# Reading an Interface One Replacement at a Time: A Minibinder Against an FHA Domain

The target is an FHA domain-containing protein from a Gammaproteobacteria bacterium.

Target sequence: MNEELKRIESRTYVIGREGHIYINDPTVSKQHAEIQVINGEIYLKDLNSTNGTYLVKNQRLVAFKEGYVQIKQAVVLGNRHYTIQQLLEIAGAFAA

Starting binder, a minibinder: NMLEDQLEKLESITEEEFEEEKFDIKIRVFIFIVRMKRRFGEDDEDLTEAAEELNEAFENSEFSYEVFKDFVKELRELYEKYSSSQ

Co-folded model of the target and the binder:
Amino acid sequence: MNEELKRIESRTYVIGREGHIYINDPTVSKQHAEIQVINGEIYLKDLNSTNGTYLVKNQRLVAFKEGYVQIKQAVVLGNRHYTIQQLLEIAGAFAA
Amino acid sequence: NMLEDQLEKLESITEEEFEEEKFDIKIRVFIFIVRMKRRFGEDDEDLTEAAEELNEAFENSEFSYEVFKDFVKELRELYEKYSSSQ
């Protein structure tokens, strides 16, 4: 049950050095990836980033292009890593 | 140039820094390998194997400072080999 996610207005958040979710790291592309939140579901998509987007699964870094992800999923963008929840917090998605 | 700077930073990591930032350092090594593949060949067999070995070491909880230093040494050797081929 993702009740907090259902309260988030449907929106697309671009992650990157020039995105809605701003990451100041030279290994992160200007428009690296995007998160879409739709009816409590989270869709993550790599935007042809230079260094790729990876999911952390069983301590492995697994290449990722696009798909639905859980809010606790850890992701790697360049030298940086975040959970989906942390990225949405940076975006201000949970702010009332 | 940028690759050389990254490699030098990896080579300078102390054991204390490694133990405090082990997961972040894993990411830095992995992304360094990705950047090397982008510069020198996405299908390079030695770099592809290095990325898999890194993932296996983490999955098996066998990524010690000694293993990390050996990894970085191997990456330095590959970097020098590929850079001299230009």
């Amino acid at each position: 049950m993702n009740e907090e996610l259902k309260r988030i207005e449907s929106r697309t958040y671009v992650i990157g050095r020039e995105g809605h979710i701003y990451i100041n790291d030279p290994t992160v592309s200007k428009q690296h990836a995007e998160i879409q939140v739709i009816n409590g579901e989270i869709y993550l998509k790599d935007l042809n980033s230079t260094n790729g987007t990876y999911l952390v699964k069983n301590q492995r870094l697994v290449a990722f292009k696009e798909g639905y992800v859980q809010i606790k999923q850890a992701v790697v963008l360049g030298n940086r890593h975040y959970t989906i929840q942390q990225l949405l917090e940076i975006a201000g998605a949970f702010a009332a | 140039n940028m690759l050389e700077d990254q490699l030098e930073k990896l080579e300078s990591i102390t054991e204390e820094e490694f133990e405090e930032e082990k997961f972040d350092i894993k990411i830095r090594v992995f992304i360094f390998i990705v950047r090397m593949k982008r510069r020198f060949g996405e299908d390079d067999e030695d770099l592809t194997e290095a990325a898999e070995e890194l993932n296996e070491a983490f999955e098996n909880s066998e990524f010690s400072y000694e293993v990390f230093k050996d990894f970085v040494k191997e990456l330095r050797e590959l970097y020098e080999k590929y850079s001299s081929s230009q």

Every complex here is a model, and every verdict on binding is a prediction computed from such models, not a measurement.

## Helix 3 beside R60

Problem: Round 1 makes two replacements in the binder, Q6->E + E59->A. Q6, in helix 1, has no steady contact with the target. E59, in helix 3, lies against the target's R60 and forms a salt bridge with it, as does the binder's E52. Does Q6->E + E59->A compromise recognition of the target?

Solution: No, recognition is predicted to improve, and both replacements carry forward. A59 still rests on R60, while E6 only grazes N79. The salt bridges from E59 and E52 are gone, but the binder's E56 now forms one, and R38 gains an H-bond to the backbone of T50. Perhaps R60 needs only one acidic partner.

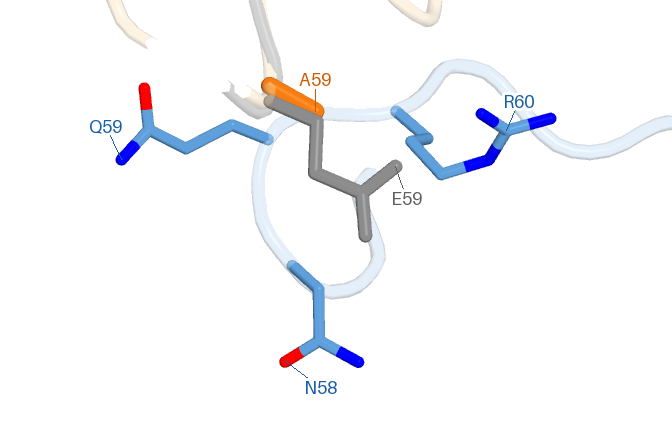
Close-up of E59->A, with the old side chain gray, the new one orange and target residues N58, Q59 and R60 blue. These views use one predicted model apiece and draw its polar contacts as dashes; some don't hold up in repeat predictions, and the text doesn't count them.

## The face of helix 2, from N51 to H81

Problem: Round 2 tries I31->S + R35->Y + A59->Q. In helix 2, I31 sits against the target's N51 and G78, and R35 lightly touches T27 and N51. In helix 3, A59 rests on R60. Is this variant predicted to strengthen or weaken binding?

Solution: Predicted to weaken it, by a wide margin, so the incumbent stays. The model finds no trustworthy placement for this binder, leaving no new contacts to read. Serine gives up isoleucine's greasy surface, which may contribute, but the three replacements cannot be separated.

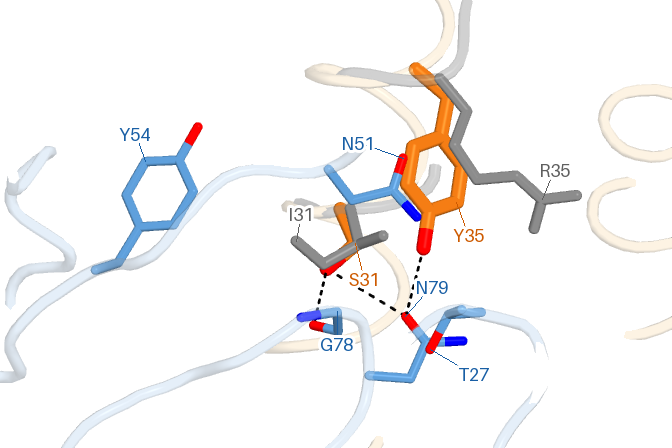
Close-up of I31->S and R35->Y, with target residues T27, N51, Y54, G78 and N79.

Problem: Round 3 makes one replacement, D24->E. D24 is in the binder's helix 2 and forms an H-bond with the target's H81. Does D24->E weaken the interaction between binder and target?

Solution: No, the predicted interaction is essentially unaffected, and the incumbent keeps D24. E24 makes the same H-bond to H81. Both side chains are acidic, differing only in length, which probably explains the tie.

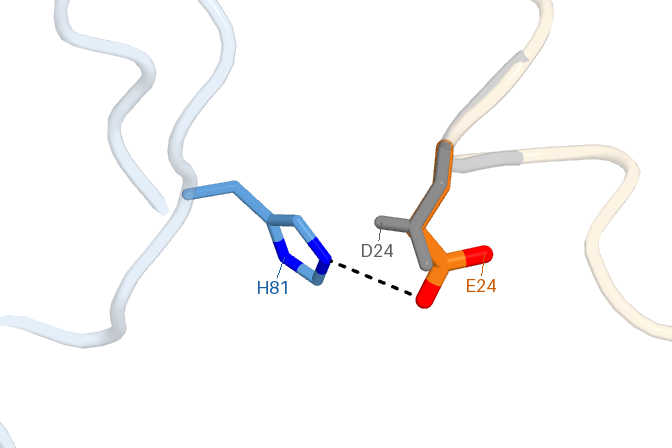
Close-up of D24->E, with target residue H81.

Problem: Round 4 pairs I31->L + R38->E, both in helix 2. I31 covers N51 and G78 of the target, while R38 lies along T50 and H-bonds to its backbone. Identify the impact of I31->L + R38->E on the binding strength of this binder.

Solution: Predicted binding strength drops sharply, and the incumbent stands. No dependable pose emerges, so the new contacts are unknown. R38->E swaps a positive charge for a negative one, a plausible cause, though I31->L may share the blame.

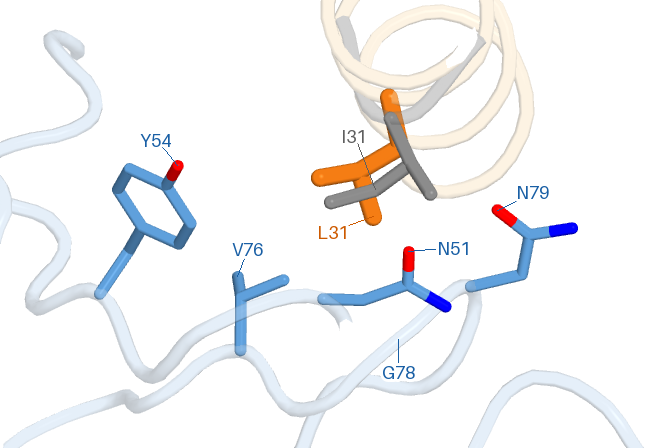
Close-up of I31->L, with target residues N51, Y54, V76, G78 and N79.

Problem: Round 5 tests I27->L + F58->L. I27, in helix 2, nestles against the target's V76, N79 and H81. F58, in helix 3, makes slight contact with Q59. Is the I27->L + F58->L variant a stronger binder than the incumbent?

Solution: No, it is predicted to be far weaker, and it is set aside. The binder again lacks a reliable modelled position. Leucine is as greasy as isoleucine, so if position 27 is responsible, side-chain shape may matter there. The loss of the aromatic ring at 58 is an equally open possibility.

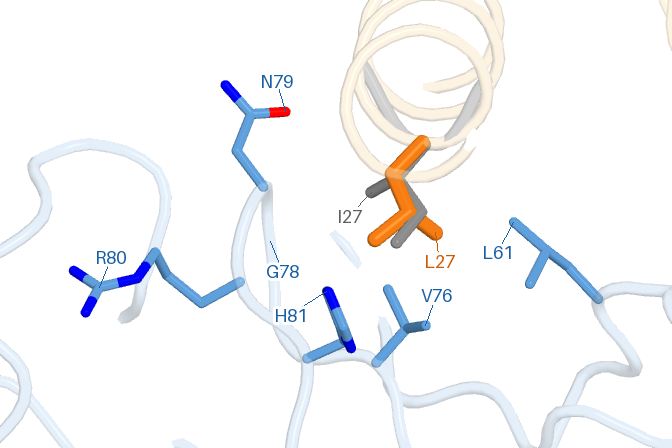
Close-up of I27->L, the variant laid onto the earlier design's pose, with target residues L61, V76, G78, N79, R80 and H81.

Problem: Round 6 changes two neighbors in helix 2, F30->E + I31->S. F30 covers the target's Y54 and L61; I31 covers N51 and G78. Would you keep this variant or drop it?

Solution: Drop it; binding is predicted to suffer badly. E30 reaches R60 and L61 and H-bonds to the backbone of L61, and S31 H-bonds to the backbone of G78. Yet the whole pose shifts: the binder's F23 leaves V56 and H81 for Q59, I27 loses V76, and M2 moves onto P26 and T27. The new H-bonds probably do not repay the lost greasy contact.

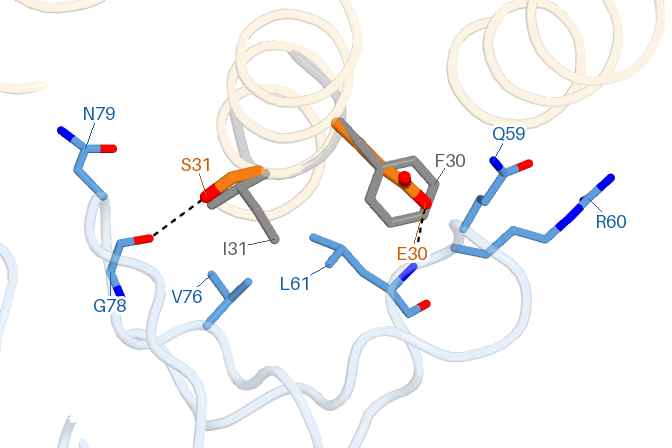
Close-up of F30->E and I31->S, the old binder laid onto the new pose, with target residues Q59, R60, L61, V76, G78 and N79.

## Helix 3 along Q59, R60 and L61

Problem: Round 7 combines R35->M + N55->Q + E56->D. R35, in helix 2, skims T27 and N51. In helix 3, N55 sits on the target's R60 and H-bonds to the backbone of L61, while E56 holds a salt bridge with R60. Does the trio compromise recognition of the target?

Solution: Yes, recognition is predicted to be severely compromised, and the incumbent remains. D56 keeps the salt bridge, Q55 now H-bonds to R60 and still lies on it, and M35 rests on T27. But the H-bond to the backbone of L61 disappears, as does K26's to the backbone of Q59; A59 leaves R60, and I31 trades N51 for V76. Losing the L61 H-bond may be part of the cost.

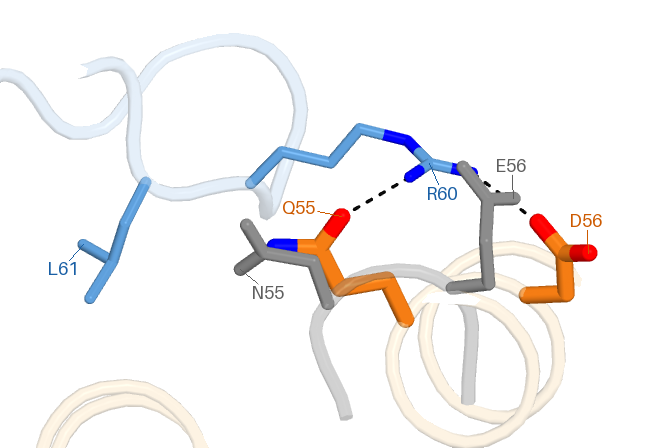
Close-up of N55->Q and E56->D, with target residues R60 and L61.

Problem: Round 8 tries F30->Y + F58->Q + A59->Y. F30, in helix 2, lies on Y54 and L61. In helix 3, F58 just meets Q59, and A59 rests on R60. Is this variant predicted to strengthen or weaken binding?

Solution: Predicted to weaken it, and heavily; nothing is carried forward. Y30 keeps both of its target neighbors, Q58 sits more firmly on Q59, and Y59 spreads over N58 and R60. Contact is kept or gained at all three positions, so the contacts do not explain the result.

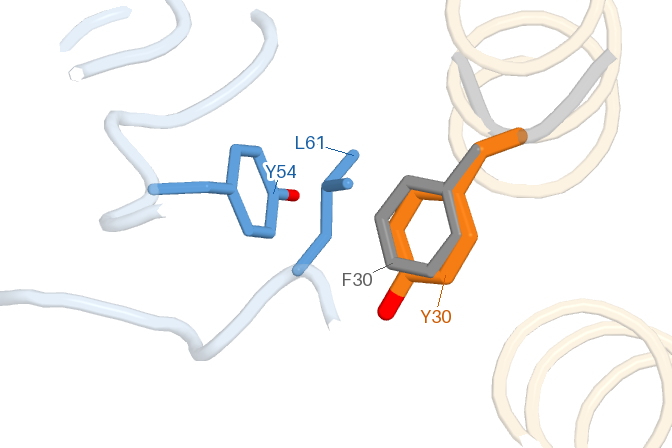
Close-up of F30->Y, with target residues Y54 and L61.

Problem: Round 9 isolates one replacement, F58->Y. In helix 3, F58 has only a light touch on the target's Q59. Does F58->Y weaken the interaction between binder and target?

Solution: No, the interaction is predicted to tighten, and Y58 joins the incumbent. It now sits squarely against Q59. Tyrosine keeps the ring and adds a polar hydroxyl, which likely suits a polar neighbor.

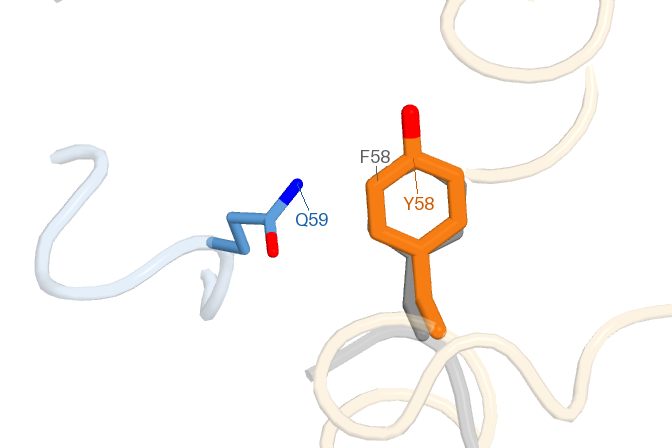
Close-up of F58->Y, with target residue Q59.

Problem: Round 10 combines R38->K + N55->Q + E56->D. R38, in helix 2, lies on T50 and H-bonds to its backbone. In helix 3, N55 contacts R60 and the backbone of L61, and E56 has its salt bridge with R60. Identify the impact on binding strength.

Solution: Predicted binding strength falls steeply, and the incumbent stays. The binder cannot be placed with confidence. All three replacements are chemically conservative, so neither charge nor polarity offers a clear reason.

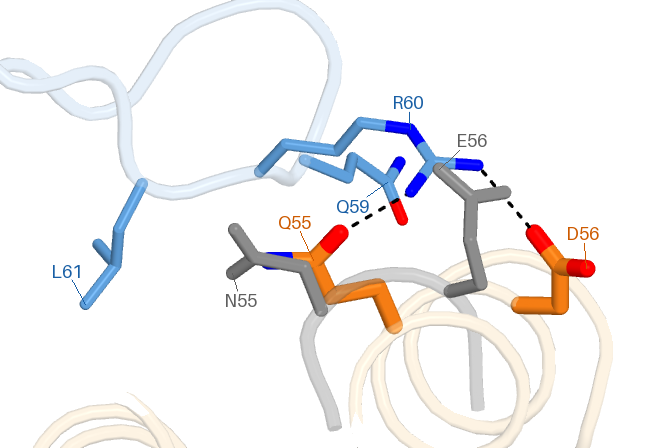
Close-up of N55->Q and E56->D, with target residues Q59, R60 and L61.

## Helix 2 over Y54 and L61

Problem: Round 11 alters three helix 2 residues, K26->R + F30->I + I31->L. K26 lies on the target's L61 and H-bonds to the backbone of Q59. F30 covers Y54 and L61, and I31 touches N51, Y54 and G78. Is this variant a stronger binder than the incumbent?

Solution: No, it is predicted to be much weaker, and it is discarded. Its modelled position is too uncertain to interpret. F30->I removes an aromatic ring beside Y54, a possible factor among three.

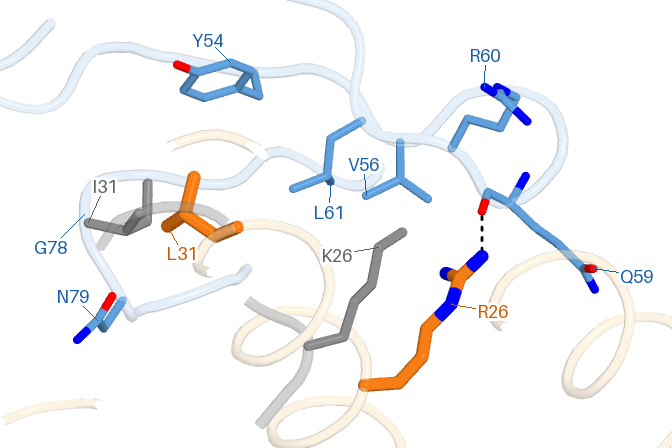
Close-up of K26->R and I31->L, with target residues Y54, V56, Q59, R60, L61, G78 and N79.

Problem: Round 12 joins K26->F + N55->Q + E56->D. K26 lies on L61 and H-bonds to the backbone of Q59; N55 rests on R60 and H-bonds to the backbone of L61; E56 is in a salt bridge with R60. Would you keep this variant or drop it?

Solution: Keep it; binding is predicted to improve, and all three replacements enter the incumbent. F26 gives up the H-bond but stays on L61. Q55 keeps its H-bond and now touches L61 as well as R60, and D56 holds the salt bridge. A greasy ring against greasy L61 may help, though the trio is not separated.

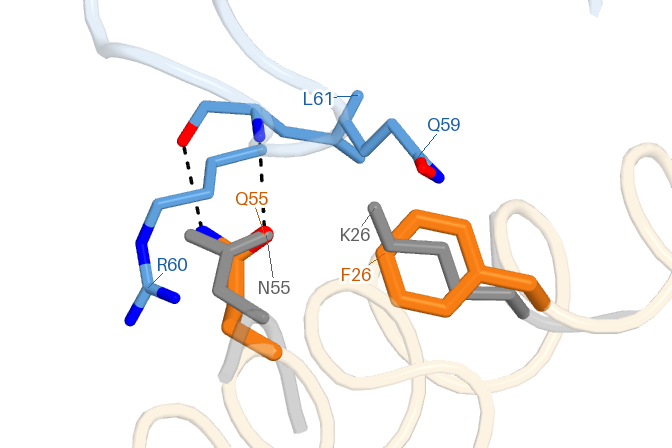
Close-up of K26->F and N55->Q, with target residues Q59, R60 and L61.

Problem: Round 13 makes I27->N + F30->R + R35->L in helix 2. I27 sits on V76, N79 and H81, F30 on Y54 and L61, and R35 slightly touches T27 and N51. Does the trio compromise recognition of the target?

Solution: Yes, recognition is predicted to collapse, and the incumbent stands. No credible pose is found. Polar N27 and charged R30 replace greasy side chains that face V76 and L61, a likely source of trouble.

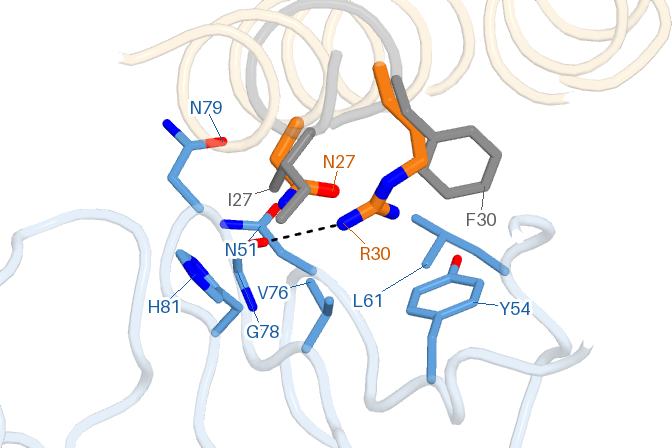
Close-up of I27->N and F30->R, with target residues N51, Y54, L61, V76, G78, N79 and H81.

## The edge near T27 and T50

Problem: Round 14 tests R35->M + R38->K + S85->L. In helix 2, R35 brushes T27 and N51, and R38 lies on T50. S85, in helix 4, has no steady contact with the target. Is this variant predicted to strengthen or weaken binding?

Solution: Neither; predicted binding stays about the same, and the incumbent is retained. M35 brushes the same two residues, K38 meets T50 more lightly, and L85 remains without steady contact. K38 preserves the positive charge, and the other two positions contribute little contact to begin with.

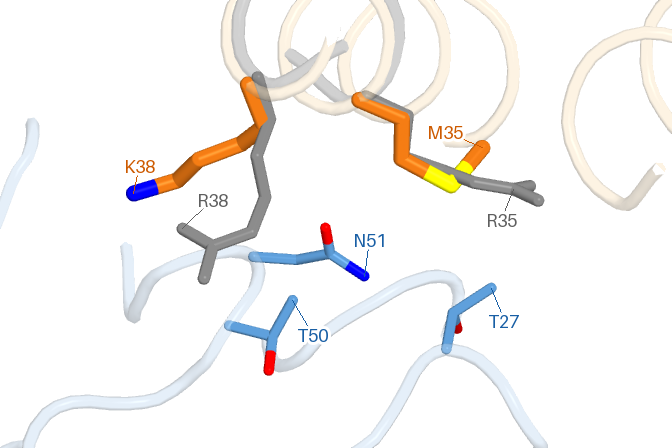
Close-up of R35->M and R38->K, with target residues T27, T50 and N51.

## The center of helix 2

Problem: Round 15 pairs E6->L + F30->M. E6, in helix 1, grazes N79, while F30 covers Y54 and L61. Does E6->L + F30->M weaken the interaction between binder and target?

Solution: Yes, it is predicted to weaken the interaction greatly, so the incumbent holds. L6 still grazes N79, but M30 keeps only L61. The pose shifts: F23 leaves V56 and H81, F26 moves from L61 to Q59, M2 lands on P26, and D24 rests on H81. Loss of the aromatic ring facing Y54 may be to blame.

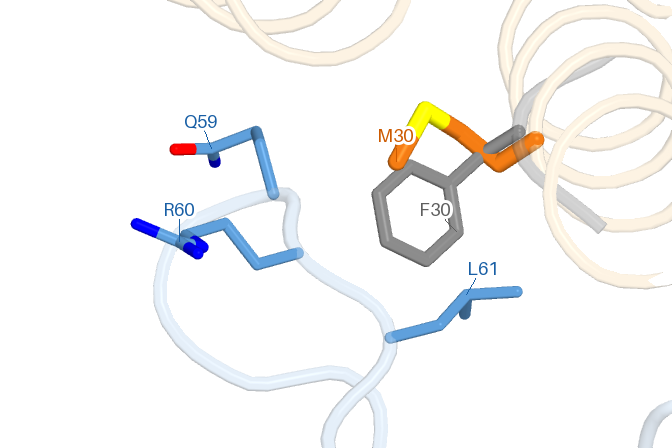
Close-up of F30->M, the old binder laid onto the new pose, with target residues Q59, R60 and L61.

Problem: Round 16 makes a single replacement, I31->F. I31, in helix 2, rests on the target's G78. Identify the impact of I31->F on the binding strength of this binder.

Solution: Predicted binding strength decreases sharply, and I31 stays. F31 touches more of the target, namely T27, N51 and G78, but the binder's V34 loses N51. The larger ring is probably too bulky here.

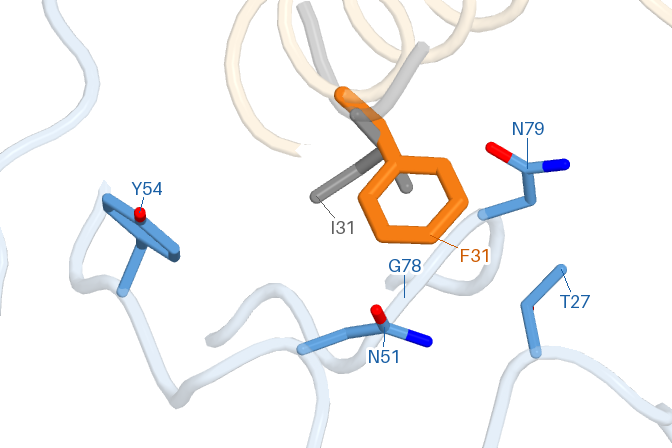
Close-up of I31->F, with target residues T27, N51, Y54, G78 and N79.

Problem: Round 17 pairs E6->K + F30->Y. E6 grazes N79, and F30 lies on Y54 and L61. Is the E6->K + F30->Y variant a stronger binder than the incumbent?

Solution: No, it is predicted to be weaker, and the incumbent is unchanged. Y30 keeps both neighbors, K6 grazes T27 instead of N79, and V34 loses N51. A hydroxyl near greasy L61 might cost something, but K6 could equally contribute.

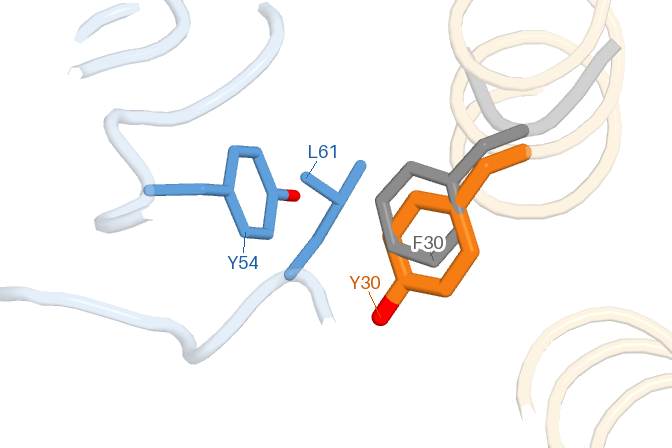
Close-up of F30->Y, with target residues Y54 and L61.

## The assembled interface

The overall best is the incumbent from round 12, carrying Q6->E, K26->F, N55->Q, E56->D, F58->Y and E59->A. It is predicted to bind far better than the starting design.

Final binder: NMLEDELEKLESITEEEFEEEKFDIFIRVFIFIVRMKRRFGEDDEDLTEAAEELQDAYANSEFSYEVFKDFVKELRELYEKYSSSQ

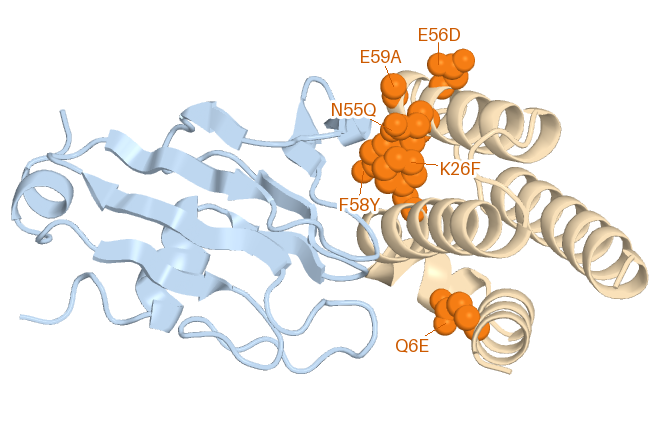
The whole final complex, target pale blue and binder pale orange, with the side chains that differ from the start as orange spheres.

## What this target wants from a binder

The predictions favor a greasy helix 2. Position 31 is the clearest case: isoleucine suits G78 and its surroundings, phenylalanine alone is heavily penalized, and serine and leucine appear only in failing combinations. Phenylalanine at 30, over Y54 and L61, outlasts every alternative tried, though always alongside other replacements. Isoleucine at 27, facing V76, N79 and H81, is likewise best left alone, with the same doubt.

Around these, polar partners matter. An acid at 24 serves H81, and aspartate or glutamate will do. On helix 3, an acid at 56 pairs with R60, a small alanine at 59 fits the best design, and tyrosine at 58 suits Q59, the one gain traced to a single replacement. Phenylalanine at 26 and glutamine at 55 succeed together with D56; the 55 and 56 changes fail in two other combinations, so their value seems to depend on context.

At the edge, position 38 appears to want a positive charge near T50, and position 35 tolerates methionine in the final setting. What to avoid is polarity or charge at 27, 30 and 31, and extra bulk at 31.